# Mutating a minibinder against a Bacillales carrier domain

The target is a carrier domain-containing protein from Bacillales, possibly just one domain of it.

Target sequence: MTLDDFRSMVSEISNIPLEKIQNHSSFQEDLGMDSLSMVNLIIEISKRFGLDLGTIQSFEDIKSVENLYRTLTGGRSL

Starting binder sequence: SPPKIPLLVTVTDDGEVRVGRLPYRESEAEDFKRLAKEQAKEVDGADKVILRARRLAGAKPNDPNVIVILAKVPN

This is the structural model for those sequences.
């Protein structure tokens, strides 16, 4: 799964228009997501791709689109 | 007061349990409790999995500051 594919999935789950979601976008500060929406997004992504939530150990790991992508995928190709 | 920590818990098809954590604001605790209840409905034997996750995280079985959110994930 590429980062572009990941951004598309974030758009689908969050209902945020794809053109507003950039690699560096902060979920809370740039995209206006509350913590419930962020956790719900993370759970849905994990369920769809079989990703290990145990990789998340701090807010920094999920702060931005690219941080979440790297944390959940760990460089692993899906 | 210090932030409460939800445990984000992966449950695999073969019953393996892996524990992540994420700080959150106190004002969001009820939202996370509601999400935790809904996600637990999707997991067979959720009560036992929650107790195991709390033990793995070093939390007491009844610690009110720990919220366990389960995600059933394919292997």
């Amino acid at each position: 799964m590429t980062l572009d594919d990941f951004r598309s999935m974030v758009s689908e789950i969050s209902n945020i228009p794809l053109e507003k979601i950039q690699n560096h976008s902060s979920f809370q500060e740039d995209l206006g997501m509350d913590s419930l929406s962020m956790v719900n997004l993370i759970i849905e992504i994990s369920k769809r791709f079989g990703l290990d939530l145990g990789t998340i150990q701090s807010f920094e790991d999920i702060k931005s689109v690219e941080n979440l992508y790297r944390t959940l995928t760990g460089g692993r190709s899906l | 007061s210090p932030p409460k920590i939800p445990l984000l818990v992966t449950v695999t098809d073969d019953g393996e349990v892996r524990v992540g954590r994420l700080p959150y604001r106190e004002s969001e605790a009820e939202d996370f409790k509601r999400l935790a209840k809904e996600q637990a409905k999707e997991v067979d034997g959720a009560d036992k999995v929650i107790l195991r996750a709390r033990r793995l995280a070093g939390a007491k079985p009844n610690d009110p500051n720990v919220i366990v959110i389960l995600a059933k994930v394919p292997n």

All structures here, and all gains, losses and neutral effects, are computed estimates rather than measurements.

## Mutant 1: E28→L/F32→W

In the binder's helix, E28 hydrogen-bonds to target S35, and F32 rests against target S35, L36 and V39. If both mutations are made, predicted binding is likely to be poorer. The model cannot place the mutant reliably. Leucine cannot make the side-chain hydrogen bond, and tryptophan may be too large. The starting design remains the parent sequence, the best so far and the basis for the next mutant.

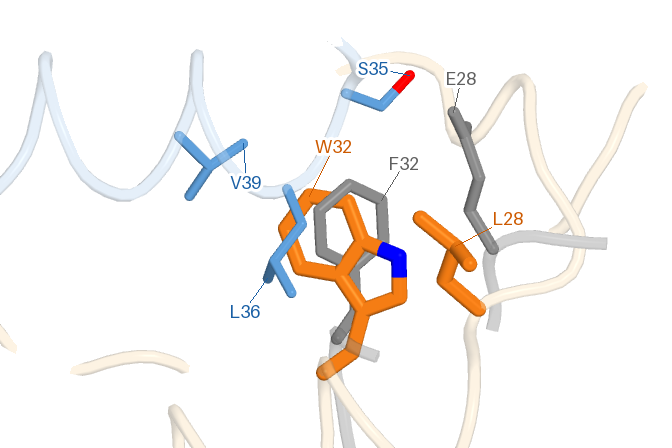
E28→L and F32→W near target S35, L36 and V39, with old side chains gray, new ones orange and target residues blue. Each close-up shows one of several predicted models, with close polar atoms joined by dashes; some don't hold up in repeat predictions, and the text doesn't count them.

## Mutant 2: R18→Q/P23→K/I69→V

On the binder's second strand, R18 contacts target D52 and P23 grazes target F59; third-strand I69 meets target I43. Here the mutated binder is predicted to underperform the parent sequence by a wide margin. Its binding mode is uncertain, but removing a positive charge beside an aspartate, freeing a proline's backbone and shortening a hydrophobic side chain could each contribute.

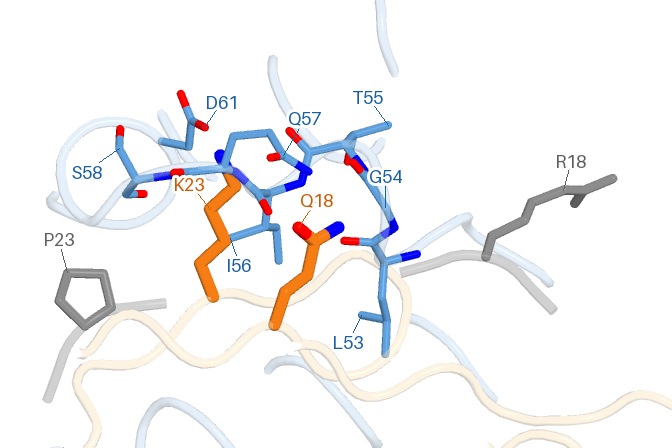
R18→Q and P23→K, overlaid on the parent's pose, near target L53 through S58 and D61.

## Mutant 3: L8→H/R34→A

Binder L8, on the first strand, lies against target L53, while helical R34 only brushes target L36. These mutations, when placed in the parent sequence, shift computed binding unfavorably. No dependable complex emerges. Polar histidine is plausibly a poor partner for the target's leucine, though its effect cannot be separated from that of R34→A.

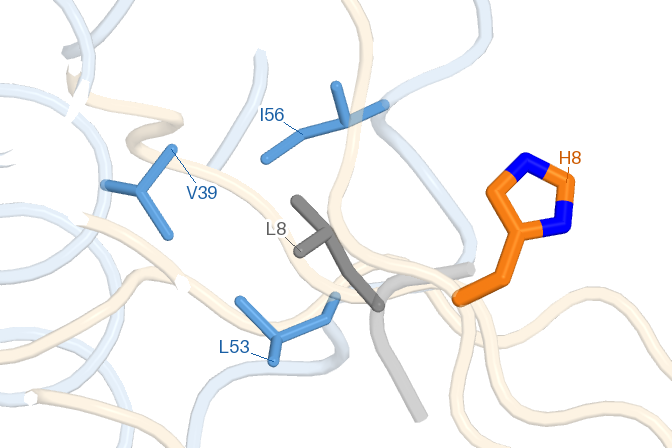
L8→H, overlaid on the parent's pose, with target V39, L53 and I56.

## Mutant 4: D31→Y/F32→M/K72→Q

Binder D31 and F32 share target L36, with F32 also covering target S35 and V39; third-strand K72 scarcely reaches target K47. The predicted binding outlook is negative. The new contacts are unresolved, but flexible methionine may replace a flat ring poorly, and tyrosine may crowd the helix face.

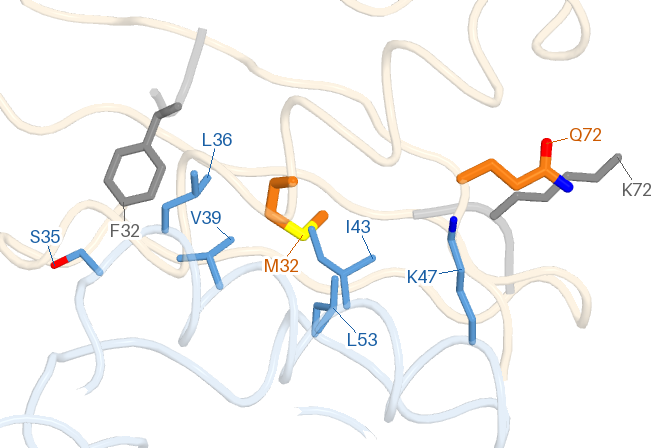
F32→M and K72→Q, superimposed on the parent's pose, with target S35, L36, V39, I43, K47 and L53.

## Mutant 5: T10→S/N62→D

On the binder's first strand, T10 hydrogen-bonds to the backbone of target L53; loop residue N62 has no lasting target contact. The computed outcome is a gain in binding. Binder S10 keeps the hydrogen bond and D62 stays out of the interface, so the contacts do not explain the gain or assign it to either mutation. Both are carried into the new parent sequence.

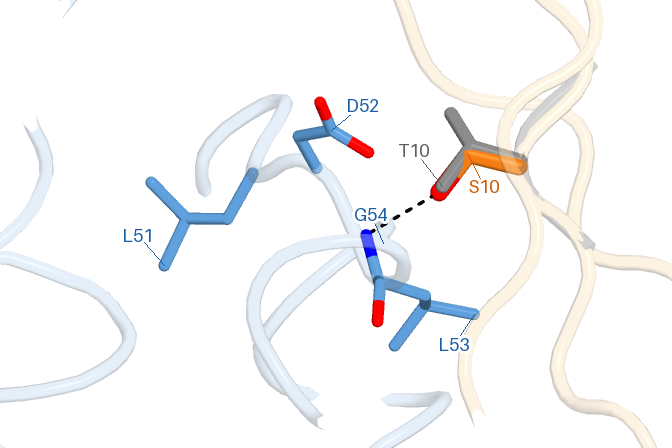
T10→S beside target L51, D52, L53 and G54.

## Mutant 6: S10→I/L22→H/P74→Y

Binder S10 bonds to the target's L53 backbone, second-strand L22 contacts target F59 and I62, and loop residue P74 meets target G50. Versus the parent sequence, this mutant is predicted to be a far weaker binder. Its position on the target is unclear. Losing a hydroxyl and putting histidine against a hydrophobic patch are both plausible causes.

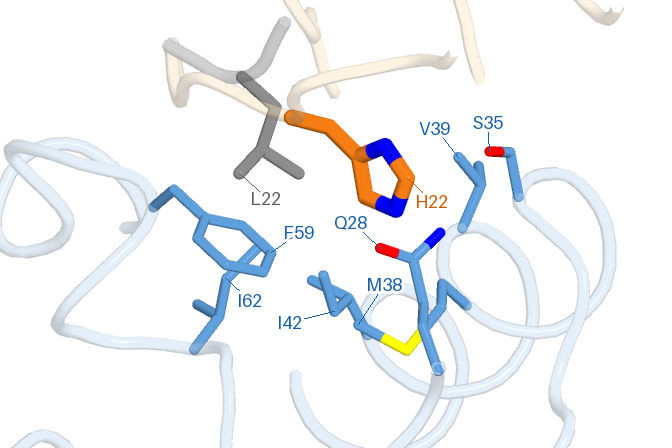
L22→H among target residues including V39, I42, F59 and I62.

## Mutant 7: S10→K/E28→K

Binder S10 and E28 hydrogen-bond to target L53 and S35, respectively. If both become lysine, binding is expected to be poorer. K10 touches target L53 without the bond, and K28 loses steady contact. Some contacts form elsewhere, but others go, including binder V19's backbone bond to target Q57. The lost hydrogen bonds may outweigh the new packing.

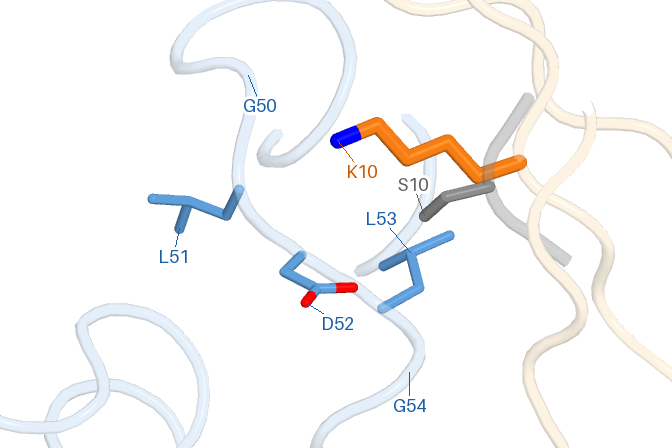
S10→K beside target G50 through G54.

## Mutant 8: V9→I/A40→K

On the binder's first strand, V9 skims target L53, while helical A40 has no regular target partner. Carrying both mutations, the binder roughly matches the parent sequence in modelled binding. The new side chains remain peripheral, which probably explains the tie, although binder R21 and E28 add packing against target Q57 and S35. Neither mutation is kept.

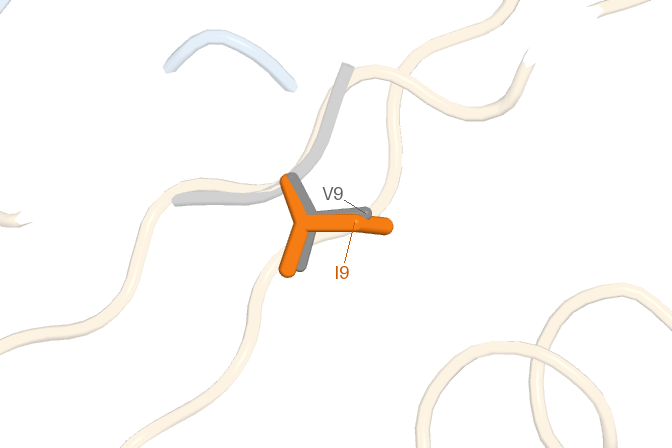
V9→I, with no target residue near enough to draw.

## Mutant 9: D31→W/I69→L

Binder D31 sits against target L36, and binder I69 against target I43. Introduced into the parent sequence, the pair shifts predicted binding unfavorably. Without a trustworthy complex, the cause is tentative: tryptophan may be too bulky, or leucine's different branching may suit the strand less well.

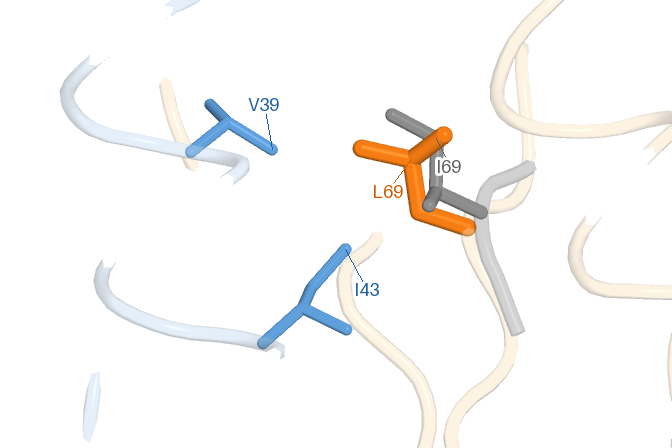
I69→L near target V39 and I43.

## Mutant 10: G20→D/P23→H/F32→G

On the binder's second strand, G20 lightly touches target L53, G54, I56 and Q57, and P23 now lacks a stable contact. Binder F32 covers target S35, L36 and V39. The computed binding outlook is strongly negative, and no arrangement is convincing. Deleting the ring probably leaves a cavity, while aspartate may force charge into a tight, largely nonpolar space.

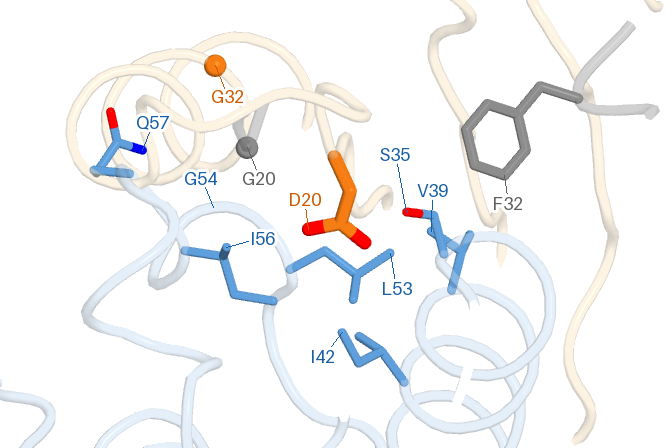
F32→G and G20→D, overlaid on the parent's pose, near target residues including S35, V39, L53 and I56.

## Mutant 11: L8→A/S10→A/G20→L

All three binder positions adjoin target L53: L8 through packing, S10 through a hydrogen bond and G20 only faintly. The predicted outcome is a large loss of binding. The mutant cannot be positioned with confidence. The alanines remove hydrophobic surface and a hydroxyl, and leucine may not fit where glycine allows a close approach.

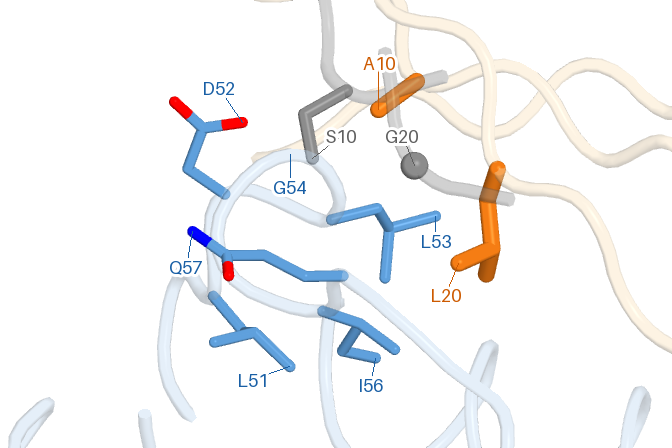
G20→L and S10→A beside target L51 through G54, I56 and Q57.

## Mutant 12: L35→N/A71→M

In the binder's helix, L35 contacts target L36, V39 and I43; third-strand A71 grazes target I43, K47 and L53. Compared with the parent sequence, this mutant is expected to bind much more weakly. Its contacts remain uncertain. Polar asparagine probably suits the hydrophobic target helix poorly, and methionine may overfill alanine's space.

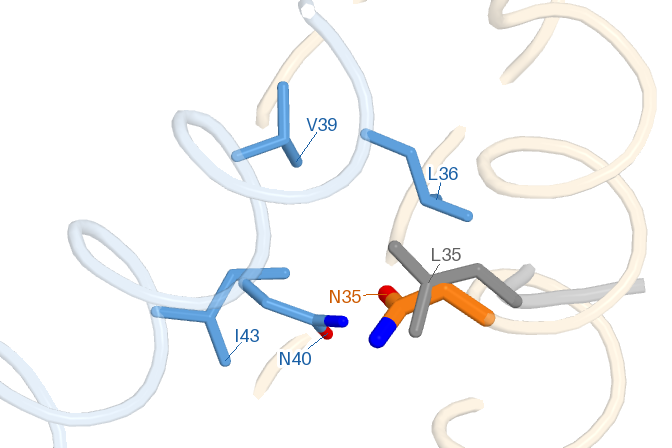
L35→N, superimposed on the parent's pose, with target L36, V39, N40 and I43.

## Mutant 13: P6→L/E16→V/Q39→Y

Binder P6 and E16, on the first and second strands, make no consistent target contact. Helical Q39 touches target I43 and hydrogen-bonds to target K47. If these mutations are made, binding is predicted to be far better.

Binder L6 now reaches target V39, while V16 remains unengaged. Binder Y39 hydrogen-bonds to target N40 and E44 and lies against I43, E44 and K47. Binder S10, R21 and L22 add packing, though V19 loses its backbone bond. Leucine may extend the hydrophobic interface, and tyrosine's ring and hydroxyl may suit its polar rim, but neither effect is isolated. All three mutations enter the parent sequence.

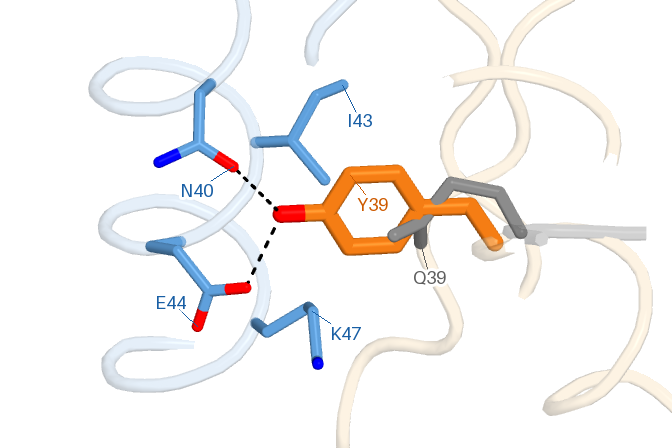
Q39→Y with target N40, I43, E44 and K47.

## Mutant 14: S10→W/Y39→W/A71→W

Binder S10 bonds to target L53, Y39 bonds to target N40 and E44, and A71 now rests on target I43. With three new tryptophans, the binder falls far short of the parent sequence in computed binding.

W10 and W39 still touch the target but lose those hydrogen bonds. W71 contacts target I43, S46, K47 and L53 and bonds to S46, yet binder L8, R18 and I69 lose packing. The large rings may prop the surfaces apart.

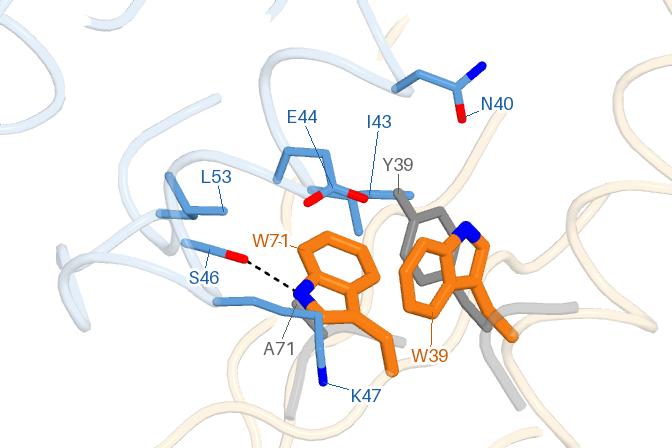
Y39→W and A71→W with target N40, I43, E44, S46, K47 and L53.

## Mutant 15: G20→H/L22→Y/I69→Y

Binder G20 skims the target around G54 and I56, L22 now contacts target I56, S58 and I62, and I69 meets target I43. Placed in the parent sequence, these mutations shift predicted binding sharply downward. The model settles on no reliable complex, perhaps because the rings crowd positions that already fit closely.

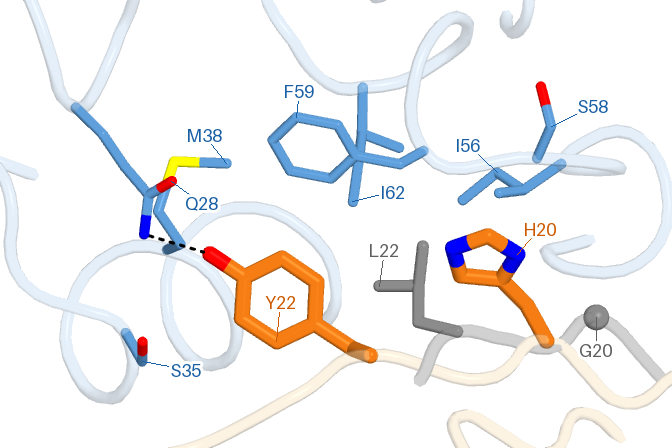
L22→Y and G20→H near target residues including I56, S58, F59 and I62.

## Mutant 16: S10→V/L35→Y

Binder S10 touches and bonds to target L53, while binder L35 leans on target L36. The modelled binding outlook is very negative. V10 keeps the packing but not the bond. Y35 reaches target L36 and N40, and binder V73 picks up target K47, but binder Y39 and A71 lose packing. The missing hydroxyl, a helix displaced by tyrosine, or both may be responsible.

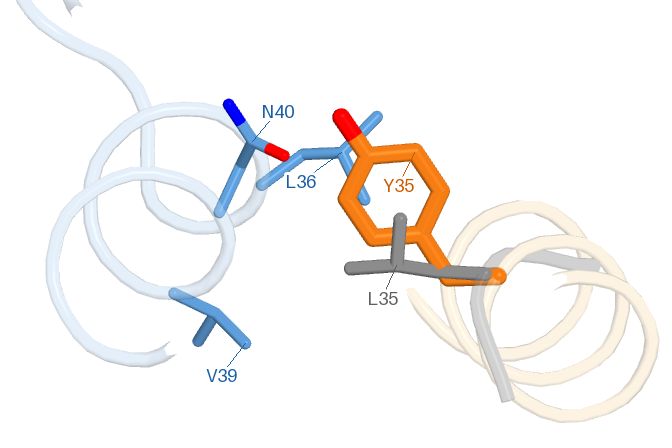
L35→Y near target L36, V39 and N40.

## Mutant 17: R18→N/Y39→H

Binder R18 forms a salt bridge with target D52, and binder Y39 bonds to target N40 and E44. The predicted outcome is no real change in binding. N18 touches target D52 without the bridge, and H39 only brushes target I43 and K47. Binder L35 loses target L36, while V19 regains its backbone bond to target Q57. That bond may compensate, or the lost interactions may matter less than they appear to. The parent sequence stays.

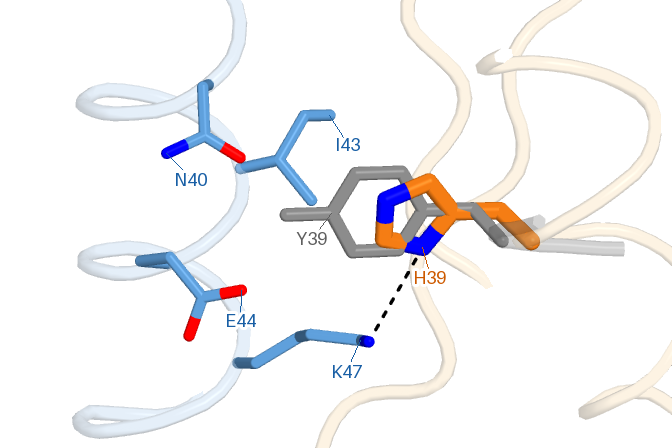
Y39→H with target N40, I43, E44 and K47.

## Mutant 18: P3→E/I5→R/A40→K

Binder P3 in a loop, I5 on the first strand and A40 in the helix all lack persistent target contacts. Versus the parent sequence, this mutant is predicted to bind about equally well. The new charged residues also stay off the target, probably explaining the neutral result. They are not carried forward.

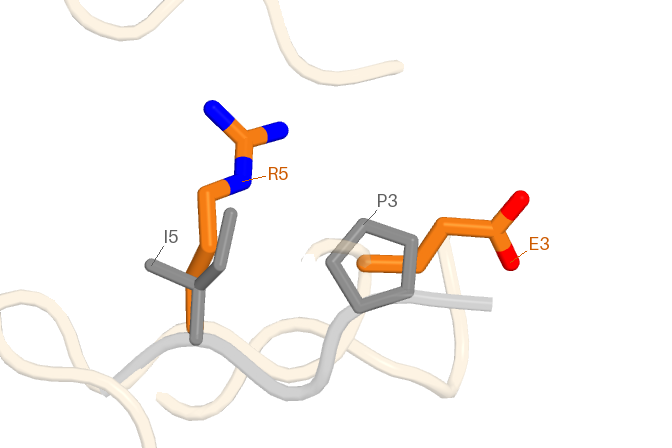
P3→E and I5→R, with no target residue close enough to show.

## The final design and what the target wants

The best design is mutant 13, which carries P6→L/T10→S/E16→V/Q39→Y/N62→D relative to the start and is predicted to bind far better, with a confidently modelled interface.

Final sequence: SPPKILLLVSVTDDGVVRVGRLPYRESEAEDFKRLAKEYAKEVDGADKVILRARRLAGAKPDDPNVIVILAKVPN

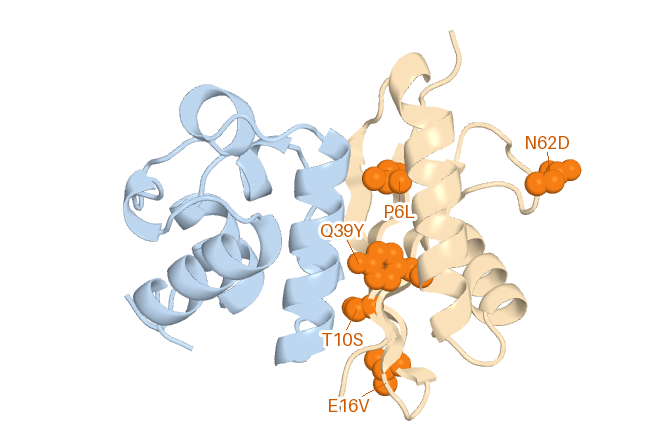
The final complex, with the target pale blue, the binder pale orange and side chains that differ from the start as orange spheres.

The predictions favor a closely fitted hydrophobic surface over target L36, V39, I43, L53, I56 and I62, supplied by binder L6, L8, L22, F32, L35 and I69. They also favor small residues at binder G20 and A71, and a small hydroxyl-bearing side chain at position 10 to bond with the target's L53 backbone. Every mutant lacking that hydroxyl fares worse, although mutations always come in groups, so each positional preference is an inference.

Around this core, binder R21 pairs backbones with target I56, and the binder's acidic E28 and E42 engage target S35 and K47. Binder Y39 and R18 add polar contacts, but appear replaceable together by histidine and asparagine. The predictions tolerate new charges at several positions away from the interface. They disfavor making the core polar, hollowing it out, or forcing large rings into its tight spaces, even when those rings make new contacts.